A nanobody against an aminoglycoside phosphotransferase domain-containing protein

How does a binder hold a surface that mixes charge with grease? Our target, an aminoglycoside phosphotransferase domain-containing protein from Actinomycetes, offers a helix bearing an arginine and a glutamate among aliphatic residues, beside strands and loops with exposed backbone. Covering nonpolar groups generally pays, but polar groups stripped of water need new partners. Every structure and binding outcome we examine is computed rather than measured.

The target sequence: MNLAELARVLELIGIAPQVLALGGHADYSWCVEQAADGSWEVYWLERGNKNSLVRLNTETDACHQLLGRLAYSQLLAGAIRPASAPTS

The starting nanobody: QVQLVETGGGLVQPGGSLRLSCTASGFTFEYYIMNWVRQAPGKGLEWLSGISLLGLVTSYADSVKGRFTISRDNAKNTLYLQMNSLQPDDTAVYFCARSSAYRITPDLGYLDYWGQGTQVTVSS

Numbering runs sequentially along each chain, without an antibody scheme. Each mutant carries one replacement in the nanobody and is compared with the incumbent, the best design so far.

1. We begin with Y102->S in CDR3, which ranks lower than the start. The tyrosine rests against target L3, A4, A7 and L22, while the serine mutant cannot be placed reliably. Serine is probably too small and polar to cover this hydrophobic patch.

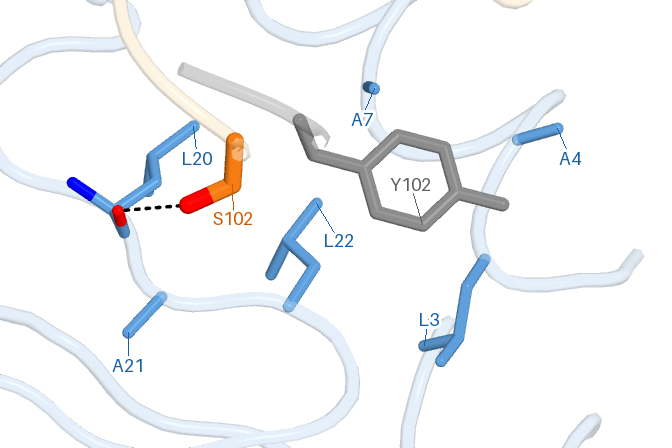
Y102->S near target L3, A4, A7 and L22, with the old side chain gray, the new one orange and target residues blue. Dashes in these pictures mark polar contacts in a single prediction; a bond that most other predictions lack is treated as absent in the text.

2. E30->R, in CDR1, is predicted to impair binding. The glutamate forms a salt bridge with target R8, and the replacement puts like charges together. Repulsion is a reasonable inference, although the mutant's binding geometry is uncertain.

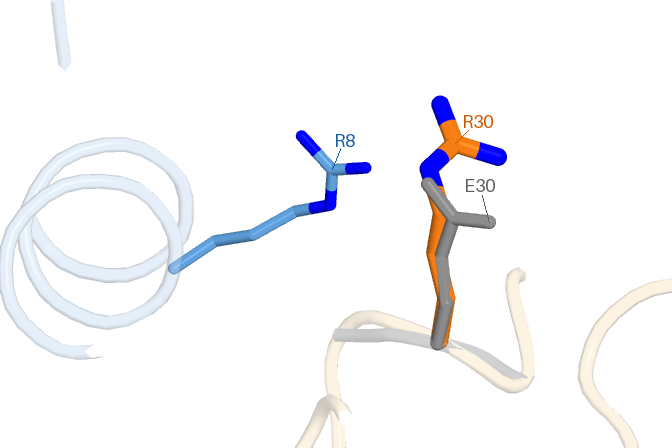
E30->R beside target R8, with the mutant laid onto the earlier design's pose.

3. With T58->I in CDR2, predicted affinity falls. The threonine has no consistent contact with the target, and the mutant yields no dependable model, so the contacts leave this loss unexplained.

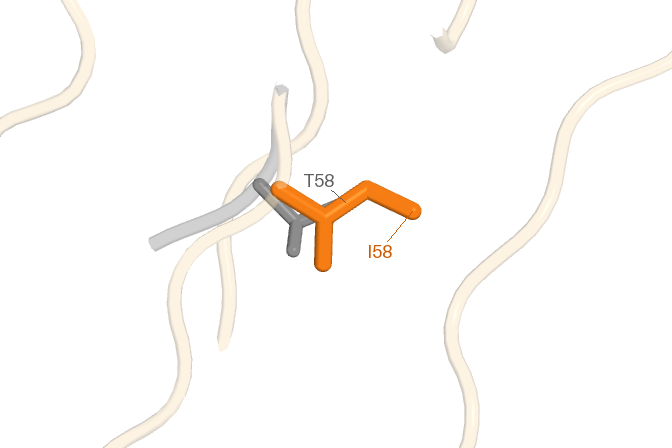
T58->I, with no target residue close enough to be drawn.

4. R103->Q, in CDR3, underperforms in silico. The arginine lies against target Q18 and hydrogen-bonds to its backbone and to S29. Glutamine can donate hydrogen bonds too, but it is shorter and neutral. Lost reach or charge may be responsible, though we have no trustworthy pose to inspect.

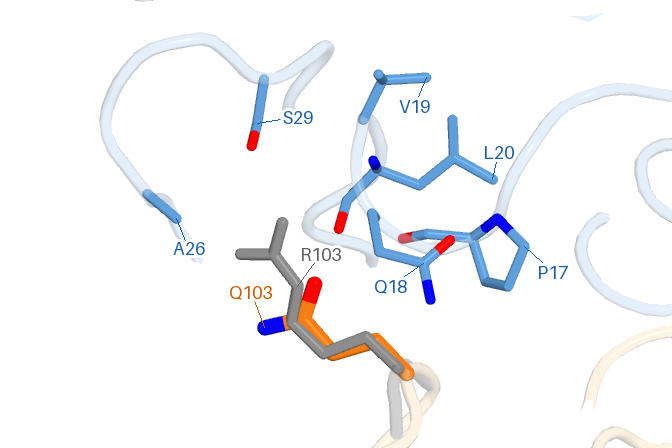
R103->Q near target Q18, L20, A26 and S29.

5. A101->I, also in CDR3, is predicted to boost binding greatly. Alanine makes no steady contact, whereas isoleucine reaches target A21 and G24. Next door, binder Y102 gains a backbone-to-backbone hydrogen bond with target L22, and binder R103 trades packing against Q18 for L20 and A26. The larger side chain seems to fill a gap and seat the loop along the target's strand. This mutant becomes the incumbent.

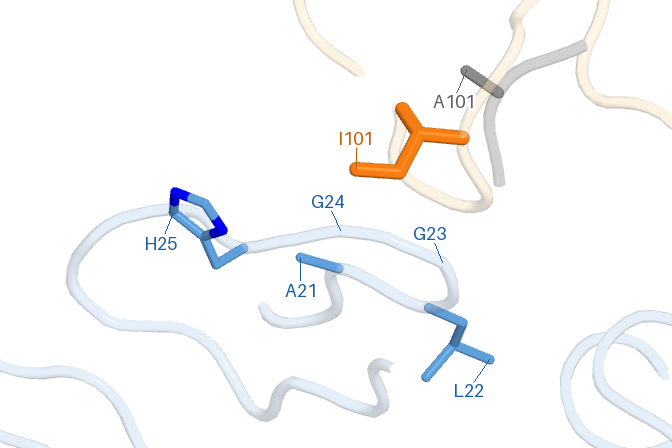
A101->I beside the target stretch from A21 to H25.

6. S52->N, in CDR2, ranks far lower. The serine hydrogen-bonds to target E11, which also receives bonds from the backbone of binder residues 53 to 56. No convincing pose emerges for the mutant, but asparagine may be too bulky for this tight cradle around the carboxylate.

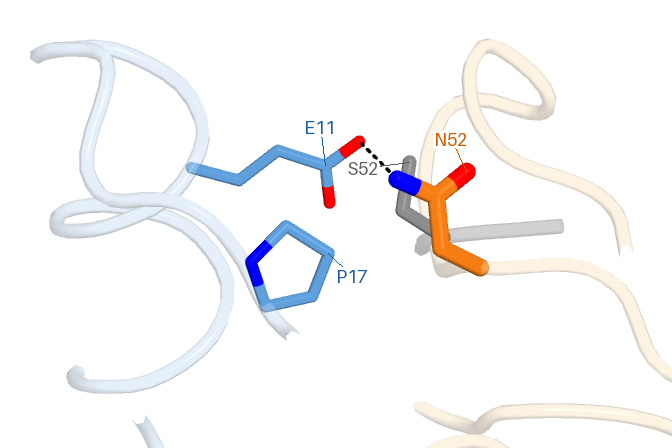
S52->N near target E11 and P17.

7. For Y102->R, predicted affinity falls sharply. The tyrosine covers target L3, A4, A7 and L22 and pairs its backbone with L22. The mutant's placement is unresolved, but a flexible, charged side chain is presumably a poor substitute for a ring on this nonpolar surface.

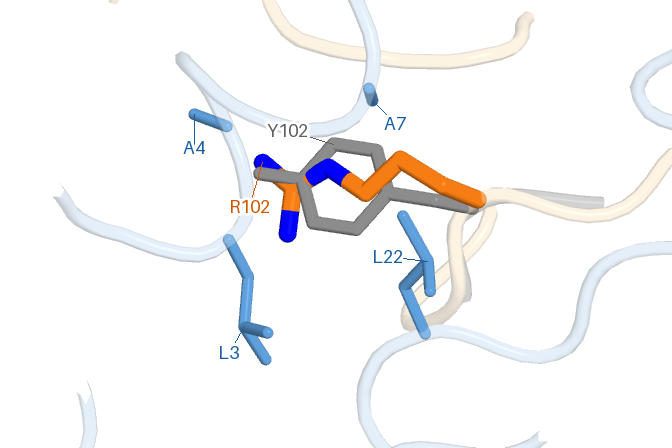
Y102->R among target L3, A4, A7 and L22.

8. L54->V, in CDR2, is predicted to diminish binding severely. Like leucine, valine touches target R8, E11 and L12 and keeps the backbone hydrogen bond to E11. Farther away, binder I104 loses its backbone bond with target P17. Perhaps the shorter, beta-branched side chain shifts how the nanobody sits, since the local contacts alone do not explain so large a loss.

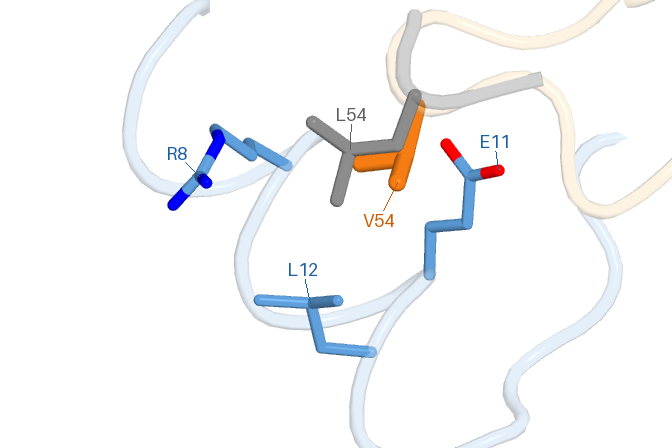
L54->V against target R8, E11 and L12.

9. Y31->N, in CDR1, outperforms the incumbent in silico by a wide margin. At this stage the tyrosine touches only target A4. Asparagine keeps that contact and adds a hydrogen bond to R8, although binder L53 loses touch with target A7. A compact amide, whose oxygen can accept a bond from arginine, apparently suits this spot better than a large ring. We carry N31 forward with I101.

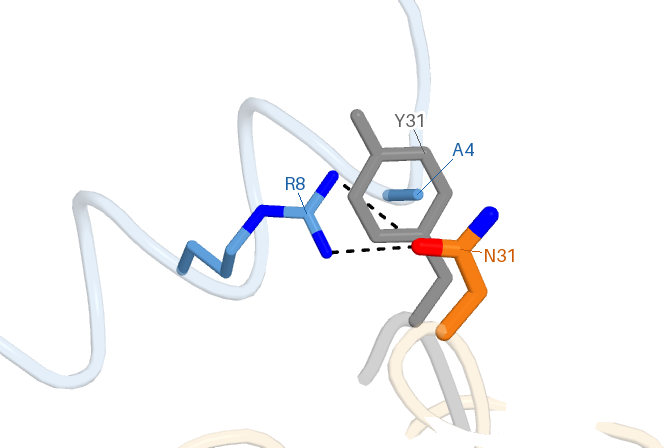
Y31->N beside target A4 and R8.

10. E30->Y ranks lower. The glutamate now only grazes target R8, and tyrosine settles against it. In CDR3, I101 gains contact with target G24, while Y102 exchanges target P17 and L20 for L3 and A4. Both replacements at position 30 remove a negative charge, suggesting that attraction to R8 helps even without a close salt bridge.

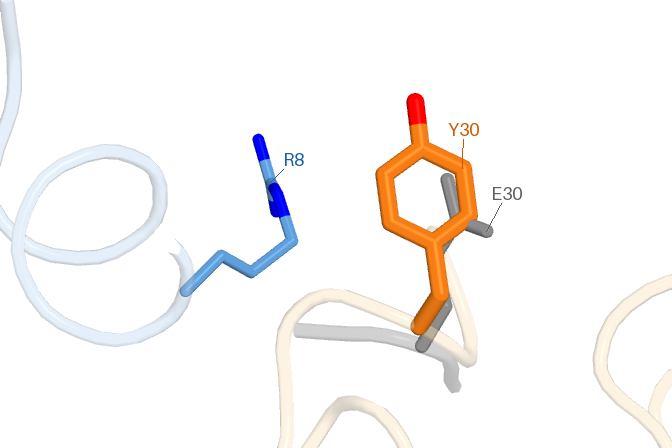
E30->Y next to target R8.

11. I104->Q, in CDR3, leaves predicted affinity essentially unchanged. Either residue leans on target P17 and Q18 and forms a backbone-to-backbone hydrogen bond with P17. That bond needs no particular side chain, which may explain the tolerance. The incumbent keeps I104.

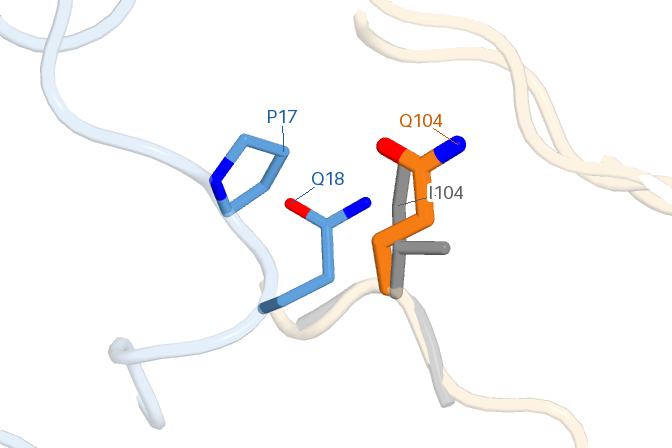
I104->Q alongside target P17 and Q18.

12. Y102->R, now in the design carrying N31, is predicted to impair binding heavily. Arginine preserves the backbone bond to target L22 and the contacts with A7 and L22, but gives up P17 and L20 while picking up A4. Binder L53 also regains target A7. Since the backbone pairing survives, the loss points to the value of the aromatic side chain itself.

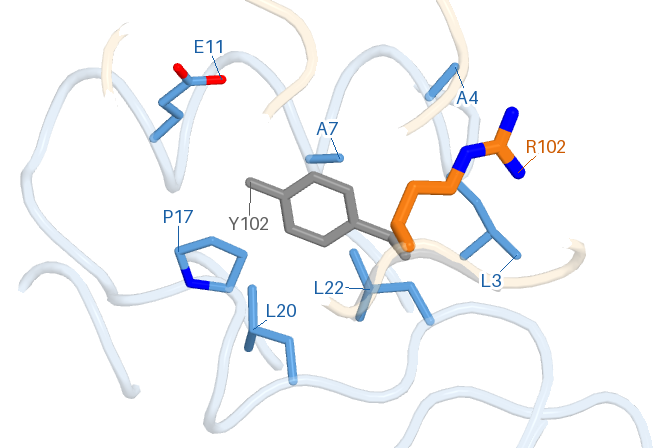
Y102->R near target A4, A7, P17, L20 and L22.

13. R103->E underperforms badly in silico. Arginine hydrogen-bonds to target S29 and the backbone of Q18 and L20, and lies against L20 and A26. Glutamate merely brushes this region, and its carboxylate cannot donate bonds to backbone carbonyls, a likely cause of the loss. Elsewhere, binder E30 recovers its salt bridge and Y102 its contact with target L3, but CDR2 loosens on the helix, losing contacts that include the bond from binder G55 to target E11.

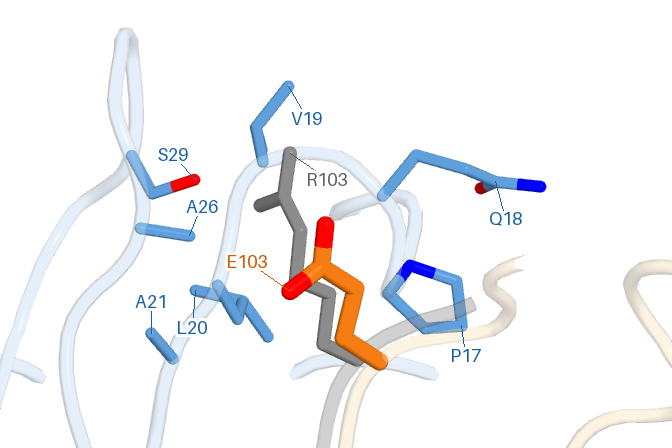
R103->E near target P17, Q18, L20, A26 and S29.

14. With L54->G, predicted affinity falls steeply. Glycine removes the side chain that covers target R8, E11 and L12, and the complex can no longer be modelled with confidence. Taken with the valine result, this suggests that leucine's length and shape matter.

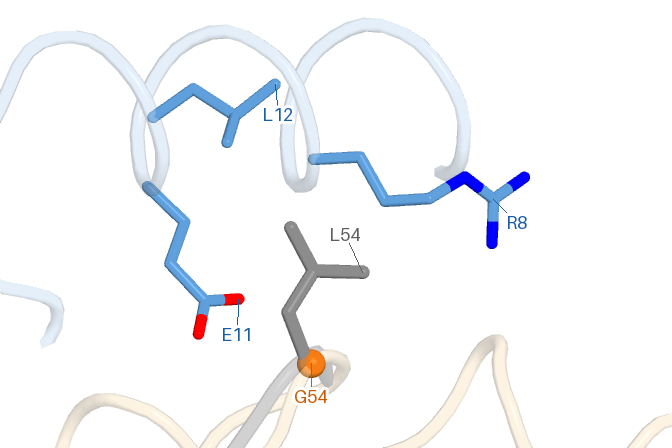
L54->G near target R8, E11 and L12, with the mutant laid onto the earlier design's pose.

15. L56->R, in CDR2, ranks far lower. Both residues touch target E11 and bond to it through their backbone, and no salt bridge appears despite the opposite charges. Contacts shuffle elsewhere, with binder Y102 leaving target P17 and L20 for L3, and binder I101 moving from G23 to G24. These shifts do not clearly account for the size of the drop.

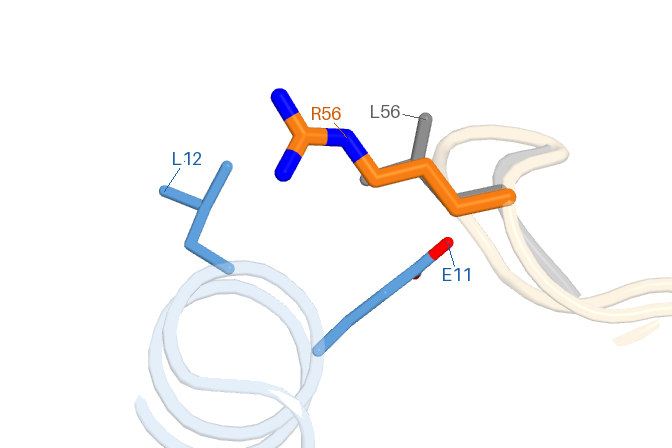
L56->R beside target E11 and L12.

16. R103->K is predicted to improve binding. Lysine retains the hydrogen bonds to target S29 and the Q18 backbone, along with packing against L20 and A26, but loses the bond to the L20 backbone. Set beside glutamine and glutamate, it suggests a preference for a positively charged donor. Its advantage over arginine is not evident from the contacts, though its smaller tip may fit more easily. K103 joins the incumbent.

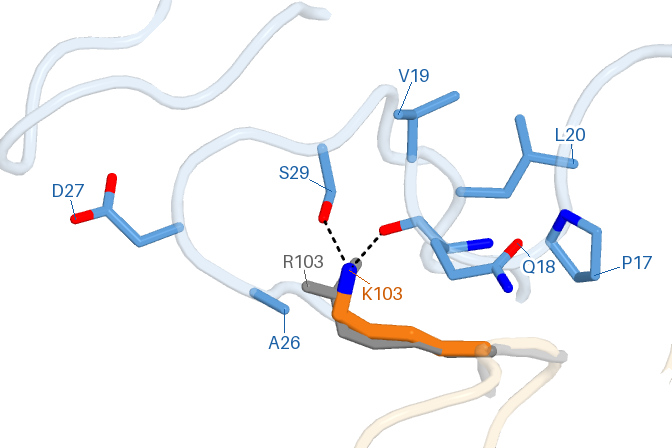
R103->K near target Q18, L20, A26 and S29.

The best design overall is Y31->N/A101->I/R103->K, which ranks far higher than the start and has a confidently predicted interface.

Its sequence: QVQLVETGGGLVQPGGSLRLSCTASGFTFENYIMNWVRQAPGKGLEWLSGISLLGLVTSYADSVKGRFTISRDNAKNTLYLQMNSLQPDDTAVYFCARSSIYKITPDLGYLDYWGQGTQVTVSS

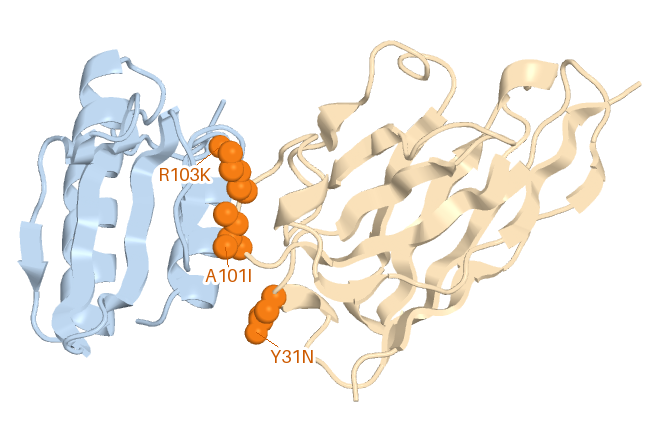
The whole final complex, with the target pale blue, the binder pale orange and the side chains that differ from the start as orange spheres.

So what does this target want from a binder? On the helix, the predictions favor a cradle for target E11, built from a small serine at binder position 52 and the backbone of 53 to 56, with leucines at 54 and 56. For target R8, they favor a compact hydrogen-bond acceptor at 31 and an acidic neighbor at 30.

Along the strands and loops, they favor a CDR3 that pairs backbone with backbone and presents a substantial aliphatic side chain at 101, tyrosine at 102 and a positive donor, preferably lysine, at 103. Position 104 accepts either isoleucine or glutamine.

The predictions argue against enlarging 52, shortening 54, placing arginine at 56 or isoleucine at 58, removing the ring at 102, and neutralizing or reversing the charge at 30 or 103.